Side-chain replacements in a minibinder for a DUF1795 protein

The target is a DUF1795 domain-containing protein from Alphaproteobacteria.

Target sequence: MAYRIAEGSLAAPMPWQDQSINVLLPRDAKVMGTSLVIARDRLPMGMTFHDYVIQQRQNFASQLAGFEAIADAPGRIDGHEAHFIELAWKTDGKPIHQVMAMVLHSDNAILNFTGSIPGGLEVETRDALVAAITSFSFAAA

Starting binder, our first baseline: MPVWMKIVYVVVNLILKGYKVLSVRRGPDGIIYYLVESPDGKRVYEVLFDKNTDEIKDIRFVREVPN

Computed backbone of the complex, before any changes:
Amino acid sequence: MAYRIAEGSLAAPMPWQDQSINVLLPRDAKVMGTSLVIARDRLPMGMTFHDYVIQQRQNFASQLAGFEAIADAPGRIDGHEAHFIELAWKTDGKPIHQVMAMVLHSDNAILNFTGSIPGGLEVETRDALVAAITSFSFAAA
Amino acid sequence: MPVWMKIVYVVVNLILKGYKVLSVRRGPDGIIYYLVESPDGKRVYEVLFDKNTDEIKDIRFVREVPN
């Protein structure tokens, strides 16, 4: 079975669990500090995606300094169940604006997308991050 | 705090301090490794973050950035 990354692929001689984290940084100095992080998570056996989303919201509210919920809605990405969250918080007094999507890939596999804007909301950047996240397309099964 | 949130948190804080995050990987024994370029662009470091204690375990010099 081929294992694929952006630069190419290799033949996997055995079953491997992908633990990759993707960190995308702009090359444009005008949006310096913006990031998009793609991380993998697992849905524990017996937990619904809905319960997972609730747990993540609780984690944001309890653990992020100056947390403010801006938007929260269910949706779909490439036909997969997803949940979108927009939020703000502060680190060392500095505002951070984030747009997030949690996407159910399979029975217990989740992709978490987080776009972050240091310095607070910048609408053109926010819209670009949302467009990038919502454009995501899963590889064929 | 789930690991994926800890990773985002650390990445954002590194960026705010002027570091360029080159890669992030999960290692054995609960360590998350952040390969970073210093704010002046001259050196690469590896930051070892223990996700179980939420502490920086070590910061290692890796290489100078070629001129």
């Amino acid at each position: 079975m081929a294992y694929r990354i952006a630069e190419g692929s290799l033949a996997a001689p055995m079953p491997w669990q992908d633990q990759s984290i993707n960190v995308l940084l702009p090359r444009d100095a005008k949006v310096m500090g913006t990031s998009l992080v793609i991380a993998r998570d697992r849905l524990p056996m017996g937990m619904t995606f809905h319960d997972y989303v609730i747990q993540q919201r609780q984690n944001f509210a309890s653990q992020l300094a100056g947390f403010e919920a801006i938007a929260d809605a269910p949706g779909r990405i490439d036909g997969h169940e997803a949940h979108f969250i927009e939020l703000a918080w502060k680190t060392d007094g500095k505002p951070i604006h984030q747009v997030m999507a949690m996407v159910l890939h399979s029975d217990n596999a989740i992709l978490n997308f987080t776009g972050s804007i240091p310095g607070g909301l910048e609408v053109e950047t926010r819209d670009a991050l949302v467009a990038a996240i919502t454009s995501f397309s899963f590889a064929a099964a | 705090m789930p690991v994926w949130m800890k990773i985002v948190y650390v990445v954002v804080n590194l960026i705010l301090k002027g570091y360029k995050v080159l890669s992030v990987r999960r290692g054995p024994d609960g360590i998350i490794y952040y390969l970073v370029e210093s704010p002046d662009g001259k050196r690469v470091y590896e930051v070892l973050f223990d996700k179980n204690t939420d502490e920086i375990k070590d910061i290692r010099f890796v290489r100078e950035v070629p001129n």

All structures and effects here are computed, and none has been confirmed by experiment.

1. We begin with M5V+R25L. M5, in the binder's first helix, rests on target N59 and F60, while R25, in its first strand, only grazes target I21. The predicted effect is strongly negative, and no reliable pose emerges. Valine may be too short to reach F60, but we cannot separate that from the loss of the arginine.

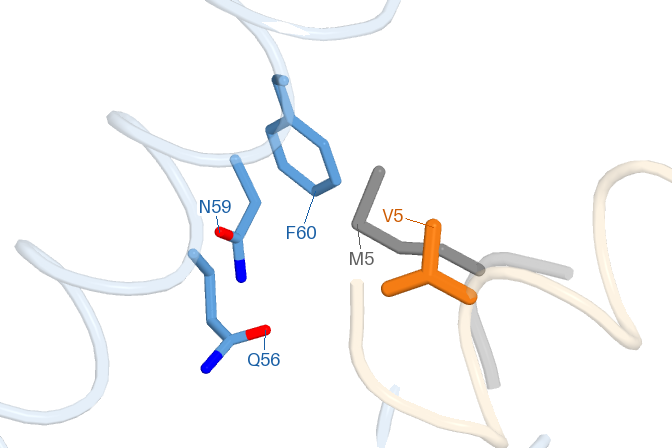
Binder M5V near target Q56, N59 and F60, with the old side chain gray, the new one orange and target residues blue, as in all close-ups. Here and below, any dashes link polar atoms that lie close in one sampled model; some don't hold up in repeat predictions, and the text doesn't count them.

2. Next comes V12S+V21Y. The binder's helical V12 lies against target I96, and its strand residue V21 brushes target V23 and L25. The mutant is predicted to weaken binding greatly, leaving its placement uncertain. A polar serine may suit I96 poorly, or tyrosine may crowd the strand's contact with the target.

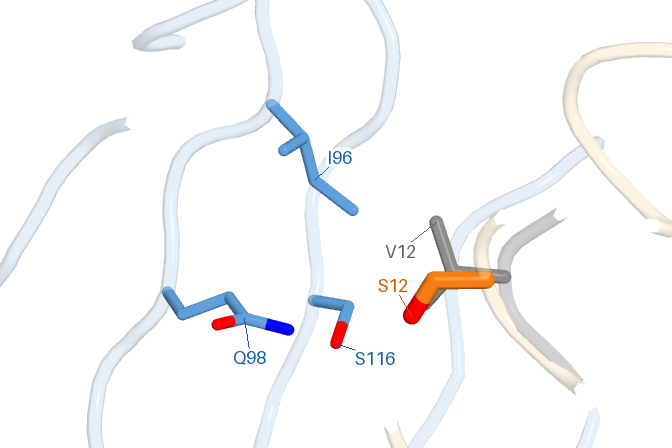
Binder V12S with target I96, Q98 and S116.

3. Now take K20R, where the binder's strand lysine just reaches target L25. The predicted effect is neutral, so we keep the baseline. Arginine does settle against L25, but exchanging one long, positive side chain for another at this marginal contact seems to matter little.

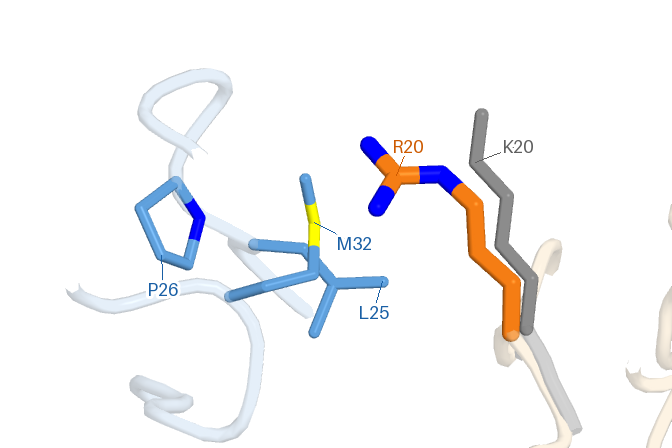
Binder K20R with target L25, P26 and M32.

4. V8L changes a binder helix residue that sits on V37 and T114 in the target's strands. It is predicted to weaken binding. Leucine keeps both partners, but the contacts around it shift. Binder W4 gains target A39 and a hydrogen bond to D41 while leaving F60, and binder M5 gains target Q56. Binder M1 loses its backbone hydrogen bond to target Q63, and binder P2 leaves target N59. The larger side chain probably nudges the helix out of position.

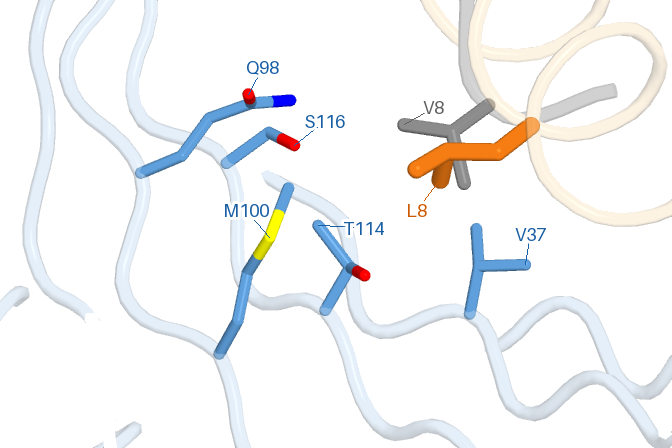
Binder V8L with target V37, Q98, M100, T114 and S116.

5. Further along the binder helix we have N13Q. The asparagine touches target T91 and forms a hydrogen bond with it. The predicted effect is positive, and this mutant becomes the baseline. Glutamine makes the same contacts, while binder M5 slips off target N59. The extra methylene may let the amide meet T91 more comfortably, though the contacts alone do not explain the gain.

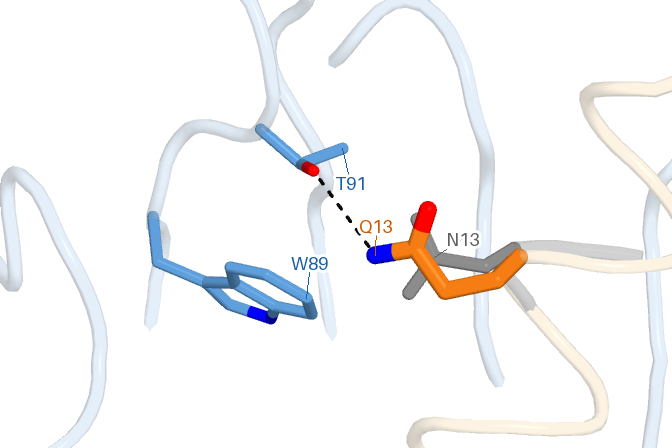
Binder N13Q with target W89 and T91.

6. Consider M1Q+Y9A. At the binder's N-terminus, M1 touches target Q63 and makes a backbone hydrogen bond to it, while helical Y9 leans on target W89. Together the replacements are predicted to weaken binding sharply. Q1 still touches Q63 without the hydrogen bond, and A9 hardly reaches W89. Binder M5 regains target N59, and binder K17 forms a salt bridge with target D92. Uncovering the tryptophan is a plausible cost, although the change at position 1 may contribute.

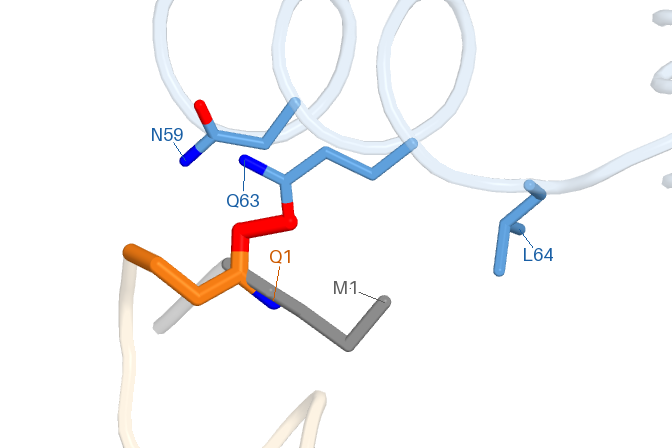
Binder M1Q with target N59, Q63 and L64.

7. I7M alters the binder helix where it meets I21 on a target strand. Here the predicted effect is large and negative. Methionine still touches I21, and binder W4 and M5 pick up target A39, Q56 and N59. However, binder V12 leaves target I96, and binder R26 loses its hydrogen bond to the backbone of target R40. Compact, branched isoleucine may hold the helix in place better than a flexible chain can.

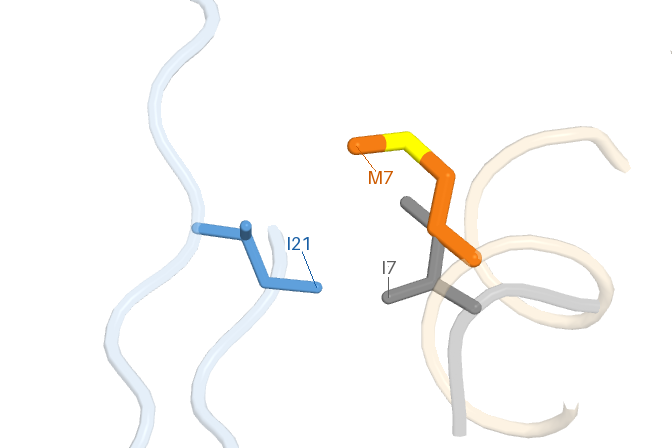
Binder I7M with target I21.

8. We return to the binder strand with K20A+V21A. K20 skims target L25, and V21 rests on target V23. This pair is predicted to weaken binding severely, and the complex cannot be modelled with confidence. Alanine offers less nonpolar surface and favors strands less than valine does, so either the contact or the binder's own fold could suffer.

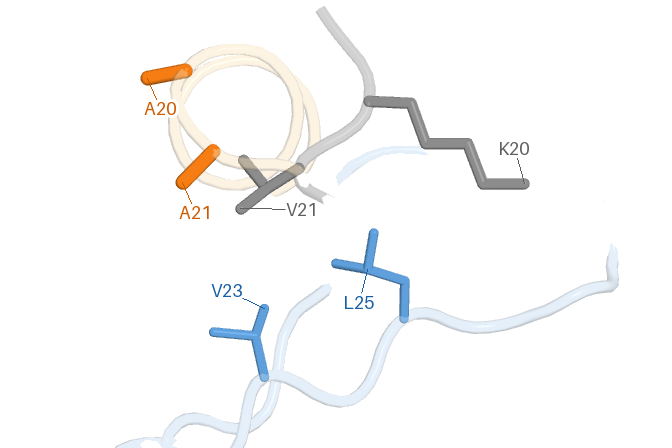
Binder V21A and K20A, laid onto the baseline's pose, with target V23 and L25.

9. In P2R+V8I, the binder's loop proline starts out against target N59, and V8 against target V37 and T114. The predicted effect is negative. R2 forms a salt bridge with target D41, bonds to the backbone of R42, and touches P44, Y52 and Q56, while I8 keeps the valine's partners. Yet hydrogen bonds from binder M1, W4 and R26 to target Q63, Q56 and R40, respectively, disappear. As with leucine, extra bulk at position 8 may displace the helix, though the arginine could also be responsible.

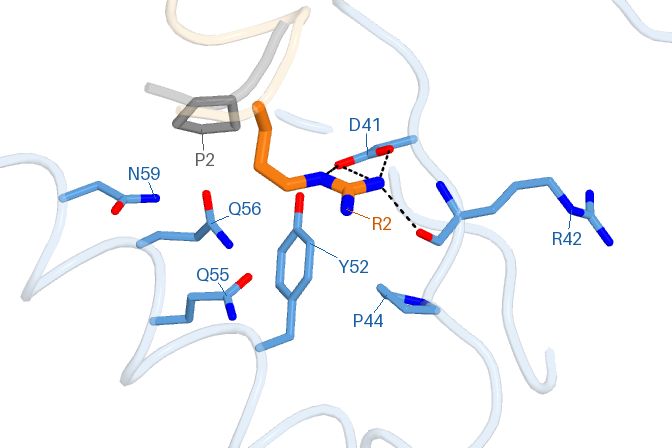
Binder P2R with target D41, R42, P44, Y52, Q55, Q56 and N59.

10. Both replacements in I7V+I15W fall in the binder helix, where I7 contacts target I21 and I15 lies over G33 in a target loop. The mutant is predicted to weaken binding greatly and has no dependable pose. Tryptophan may be too large to lie so close to the target backbone, and valine may cover I21 less fully.

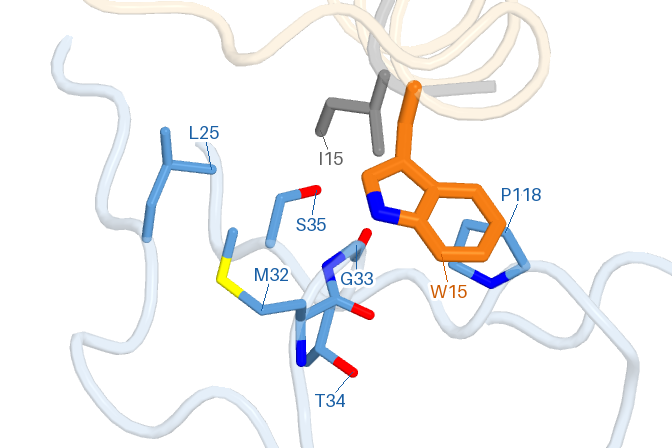
Binder I15W with target L25, M32, G33, T34, S35 and P118.

11. Now we try W4N+M5R. Binder W4 nestles among target D41, F60, M100 and N112, with hydrogen bonds to Y52 and Q56. Its neighbor M5 touches target F60 and L64. The predicted effect is strongly negative, with no trustworthy arrangement of the two chains. Asparagine probably cannot fill the space left by the indole ring, and arginine brings a charge to a nonpolar patch.

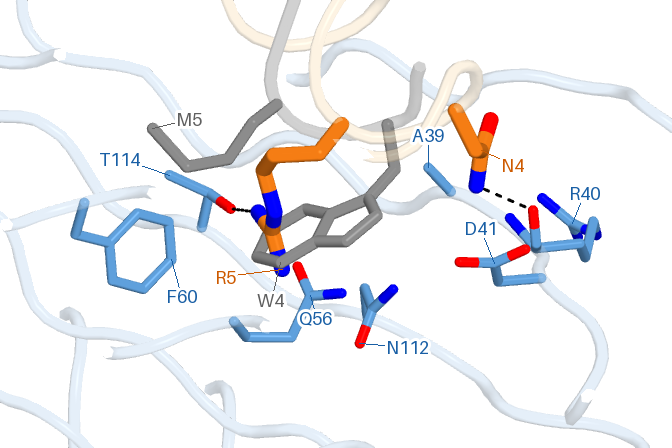
Binder W4N and M5R with target A39, R40, D41, Q56, F60, N112 and T114.

12. M1F+K20T replaces the binder methionine that touches and bonds to target Q63, along with the lysine beside target L25. Predicted binding is essentially unchanged, and the baseline stays. F1 spreads over target N59, Q63 and L64 but lacks the backbone hydrogen bond, so gain and loss may cancel. T20 remains at the fringe of L25.

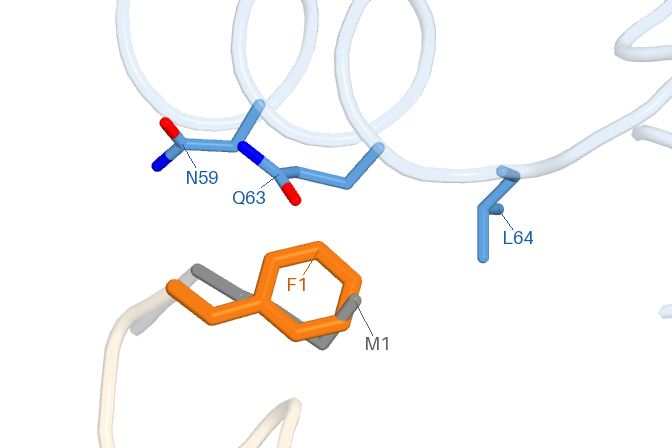
Binder M1F with target N59, Q63 and L64.

13. Next is P2S+R26Y. Binder P2 touches target N59, and R26, on the binder strand, donates a hydrogen bond to the backbone of target R40. The pair is predicted to strengthen binding, and we carry both forward. S2 forms a hydrogen bond with target Q56, Y26 lays its ring on target I21, and binder Y9 regains target L64. A small polar partner for the glutamine and a ring over the isoleucine both make chemical sense, but we cannot apportion the credit.

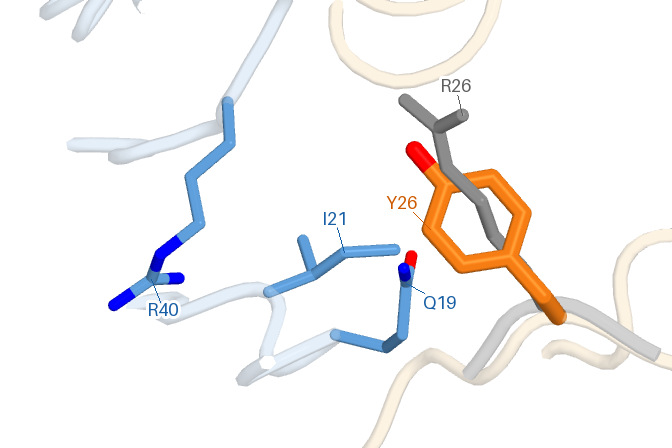
Binder R26Y with target Q19, I21 and R40.

14. That brings us to Y9I+K20L. Binder Y9 now rests on target L64 and W89, and K20 still only skims target L25. The predicted effect is positive, so both replacements join the baseline. I9 keeps the tyrosine's partners, L20 stays peripheral, and binder M1 extends onto target N59, F60 and L64. A more compact hydrophobe at position 9 may let the N-terminus settle closer, although a contribution from L20 remains possible.

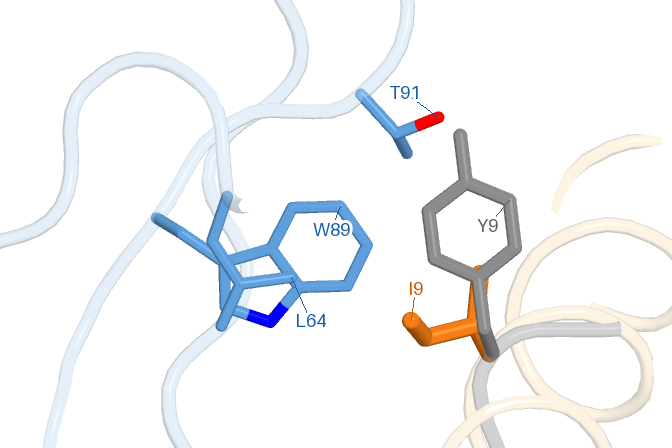
Binder Y9I with target L64, W89 and T91.

15. Take W4N+K17Y. In this baseline, binder W4 contacts target D41, F60, M102 and N112 and bonds to Y52 and Q56, while helical K17 barely reaches target D92. The mutant is predicted to weaken binding drastically, and its pose is unresolved. Both mutants containing W4N behave this way, which points to the tryptophan as an anchor, though it is never replaced alone.

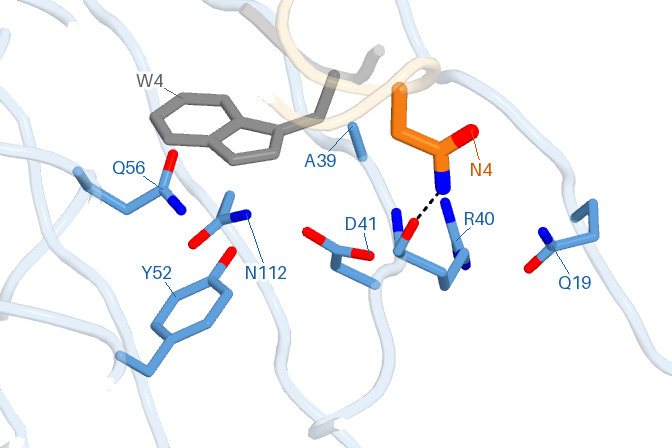
Binder W4N with target Q19, A39, R40, D41, Y52, Q56 and N112.

16. V8Y puts an aromatic ring where the binder's valine meets target V37 and T114. The predicted effect is heavily negative, and no convincing complex forms. Taken with leucine and isoleucine, this suggests that the target's sheet leaves little room for anything larger than valine.

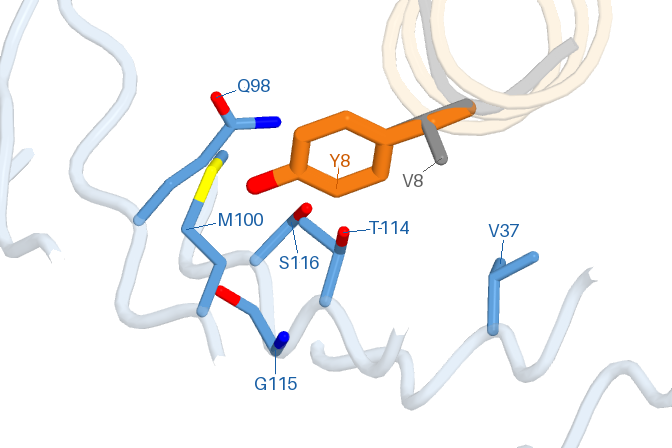
Binder V8Y, laid onto the baseline's pose, with target V37, Q98, M100, T114, G115 and S116.

17. In M1V+Q13Y, binder M1 starts out covering target N59, F60, Q63 and L64, and binder Q13 has its hydrogen bond to target T91. The combination is predicted to weaken binding. V1 keeps N59 and Q63, including the backbone bond, but loses F60 and L64. Y13 merely grazes target T91 and D92. Either loss could explain the result, and a new salt bridge between binder K17 and target D92 does not compensate.

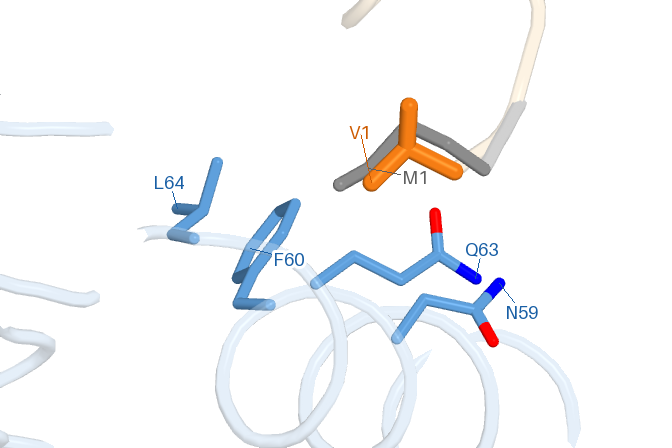
Binder M1V with target N59, F60, Q63 and L64.

18. Y26F removes just the hydroxyl from the binder ring that lies on target I21. Its predicted effect is negative. Phenylalanine still covers I21, but binder V11 loses target V23, while binder S38 gains a backbone hydrogen bond to target K30. The hydroxyl seems to matter, yet it has no modelled hydrogen bond to the target, so the reason is unclear.

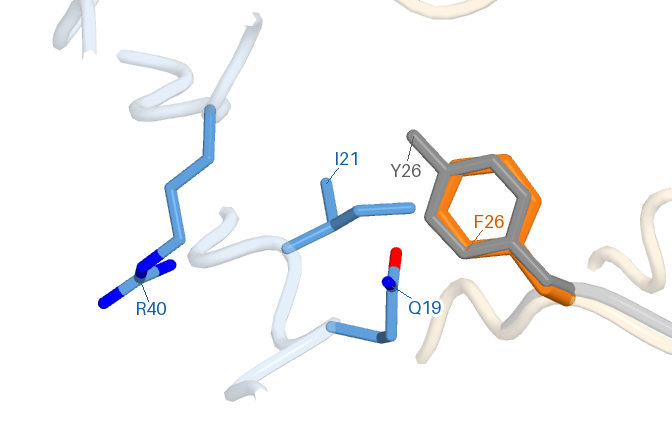
Binder Y26F with target Q19, I21 and R40.

19. Q13I+Y26R changes the binder glutamine bonded to target T91 and the tyrosine on target I21. This mutant is predicted to weaken binding. I13 has no polar side chain to offer and scarcely touches T91. R26 only brushes target Q19 and I21, and binder V11 again leaves target V23. Both replacements loosen a contact, so both may share the cost.

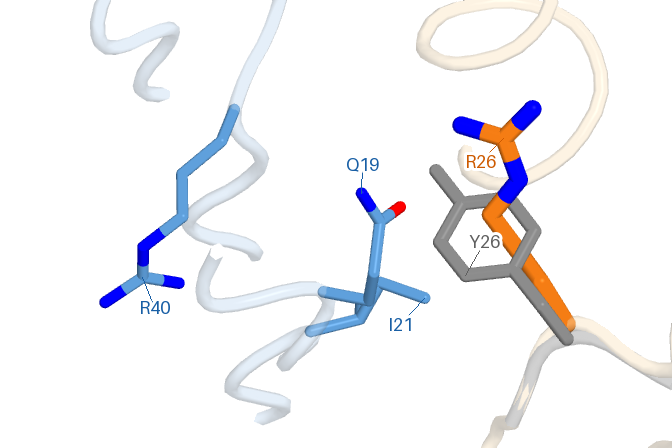
Binder Y26R with target Q19, I21 and R40.

The best design overall is mutant 14, which carries P2S+Y9I+N13Q+K20L+R26Y. It is predicted to bind much more strongly than the starting design, with a confidently modelled interface.

Final sequence: MSVWMKIVIVVVQLILKGYLVLSVRYGPDGIIYYLVESPDGKRVYEVLFDKNTDEIKDIRFVREVPN

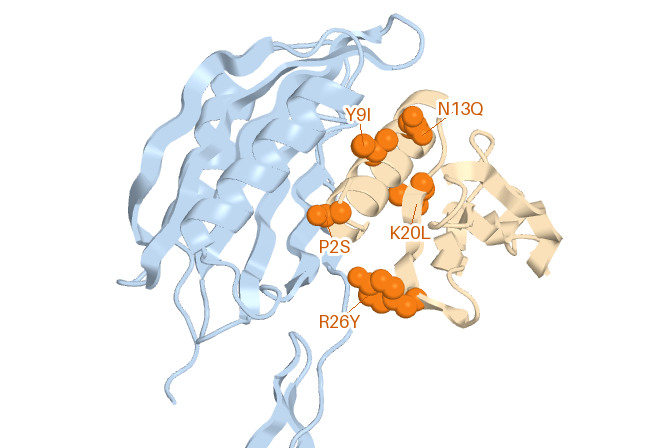
The whole final complex, with the target pale blue, the binder pale orange and the side chains that differ from the start as orange spheres.

So what does this target want from a binder? The predictions favor a helix with a closely fitted nonpolar face. Tryptophan at binder position 4 appears to anchor it, lying against target F60 and M102 and bonding to Y52 and Q56. Around it they favor methionine at 5 by target F60, isoleucine at 7 on target I21, and nothing larger than valine at 8 on target V37 and T114. Moderate hydrophobes at 9, 12 and 15 meet target W89, I96 and G33, respectively, although the evidence for these and for position 5 comes from paired replacements.

At the edges, the predictions favor glutamine at binder position 13 for target T91, tyrosine at 26 over target I21 and, less certainly, serine at 2 for target Q56 and a large hydrophobe at 1 along the target helix. Position 20 tolerates several side chains. The predictions argue against shrinking the tryptophan, enlarging position 8, putting methionine at 7, or trading the amide at 13 for a hydrophobe or ring. They also give little reason to chase salt bridges, since the mutants that gain one to target D41 or D92 are all predicted to bind more weakly.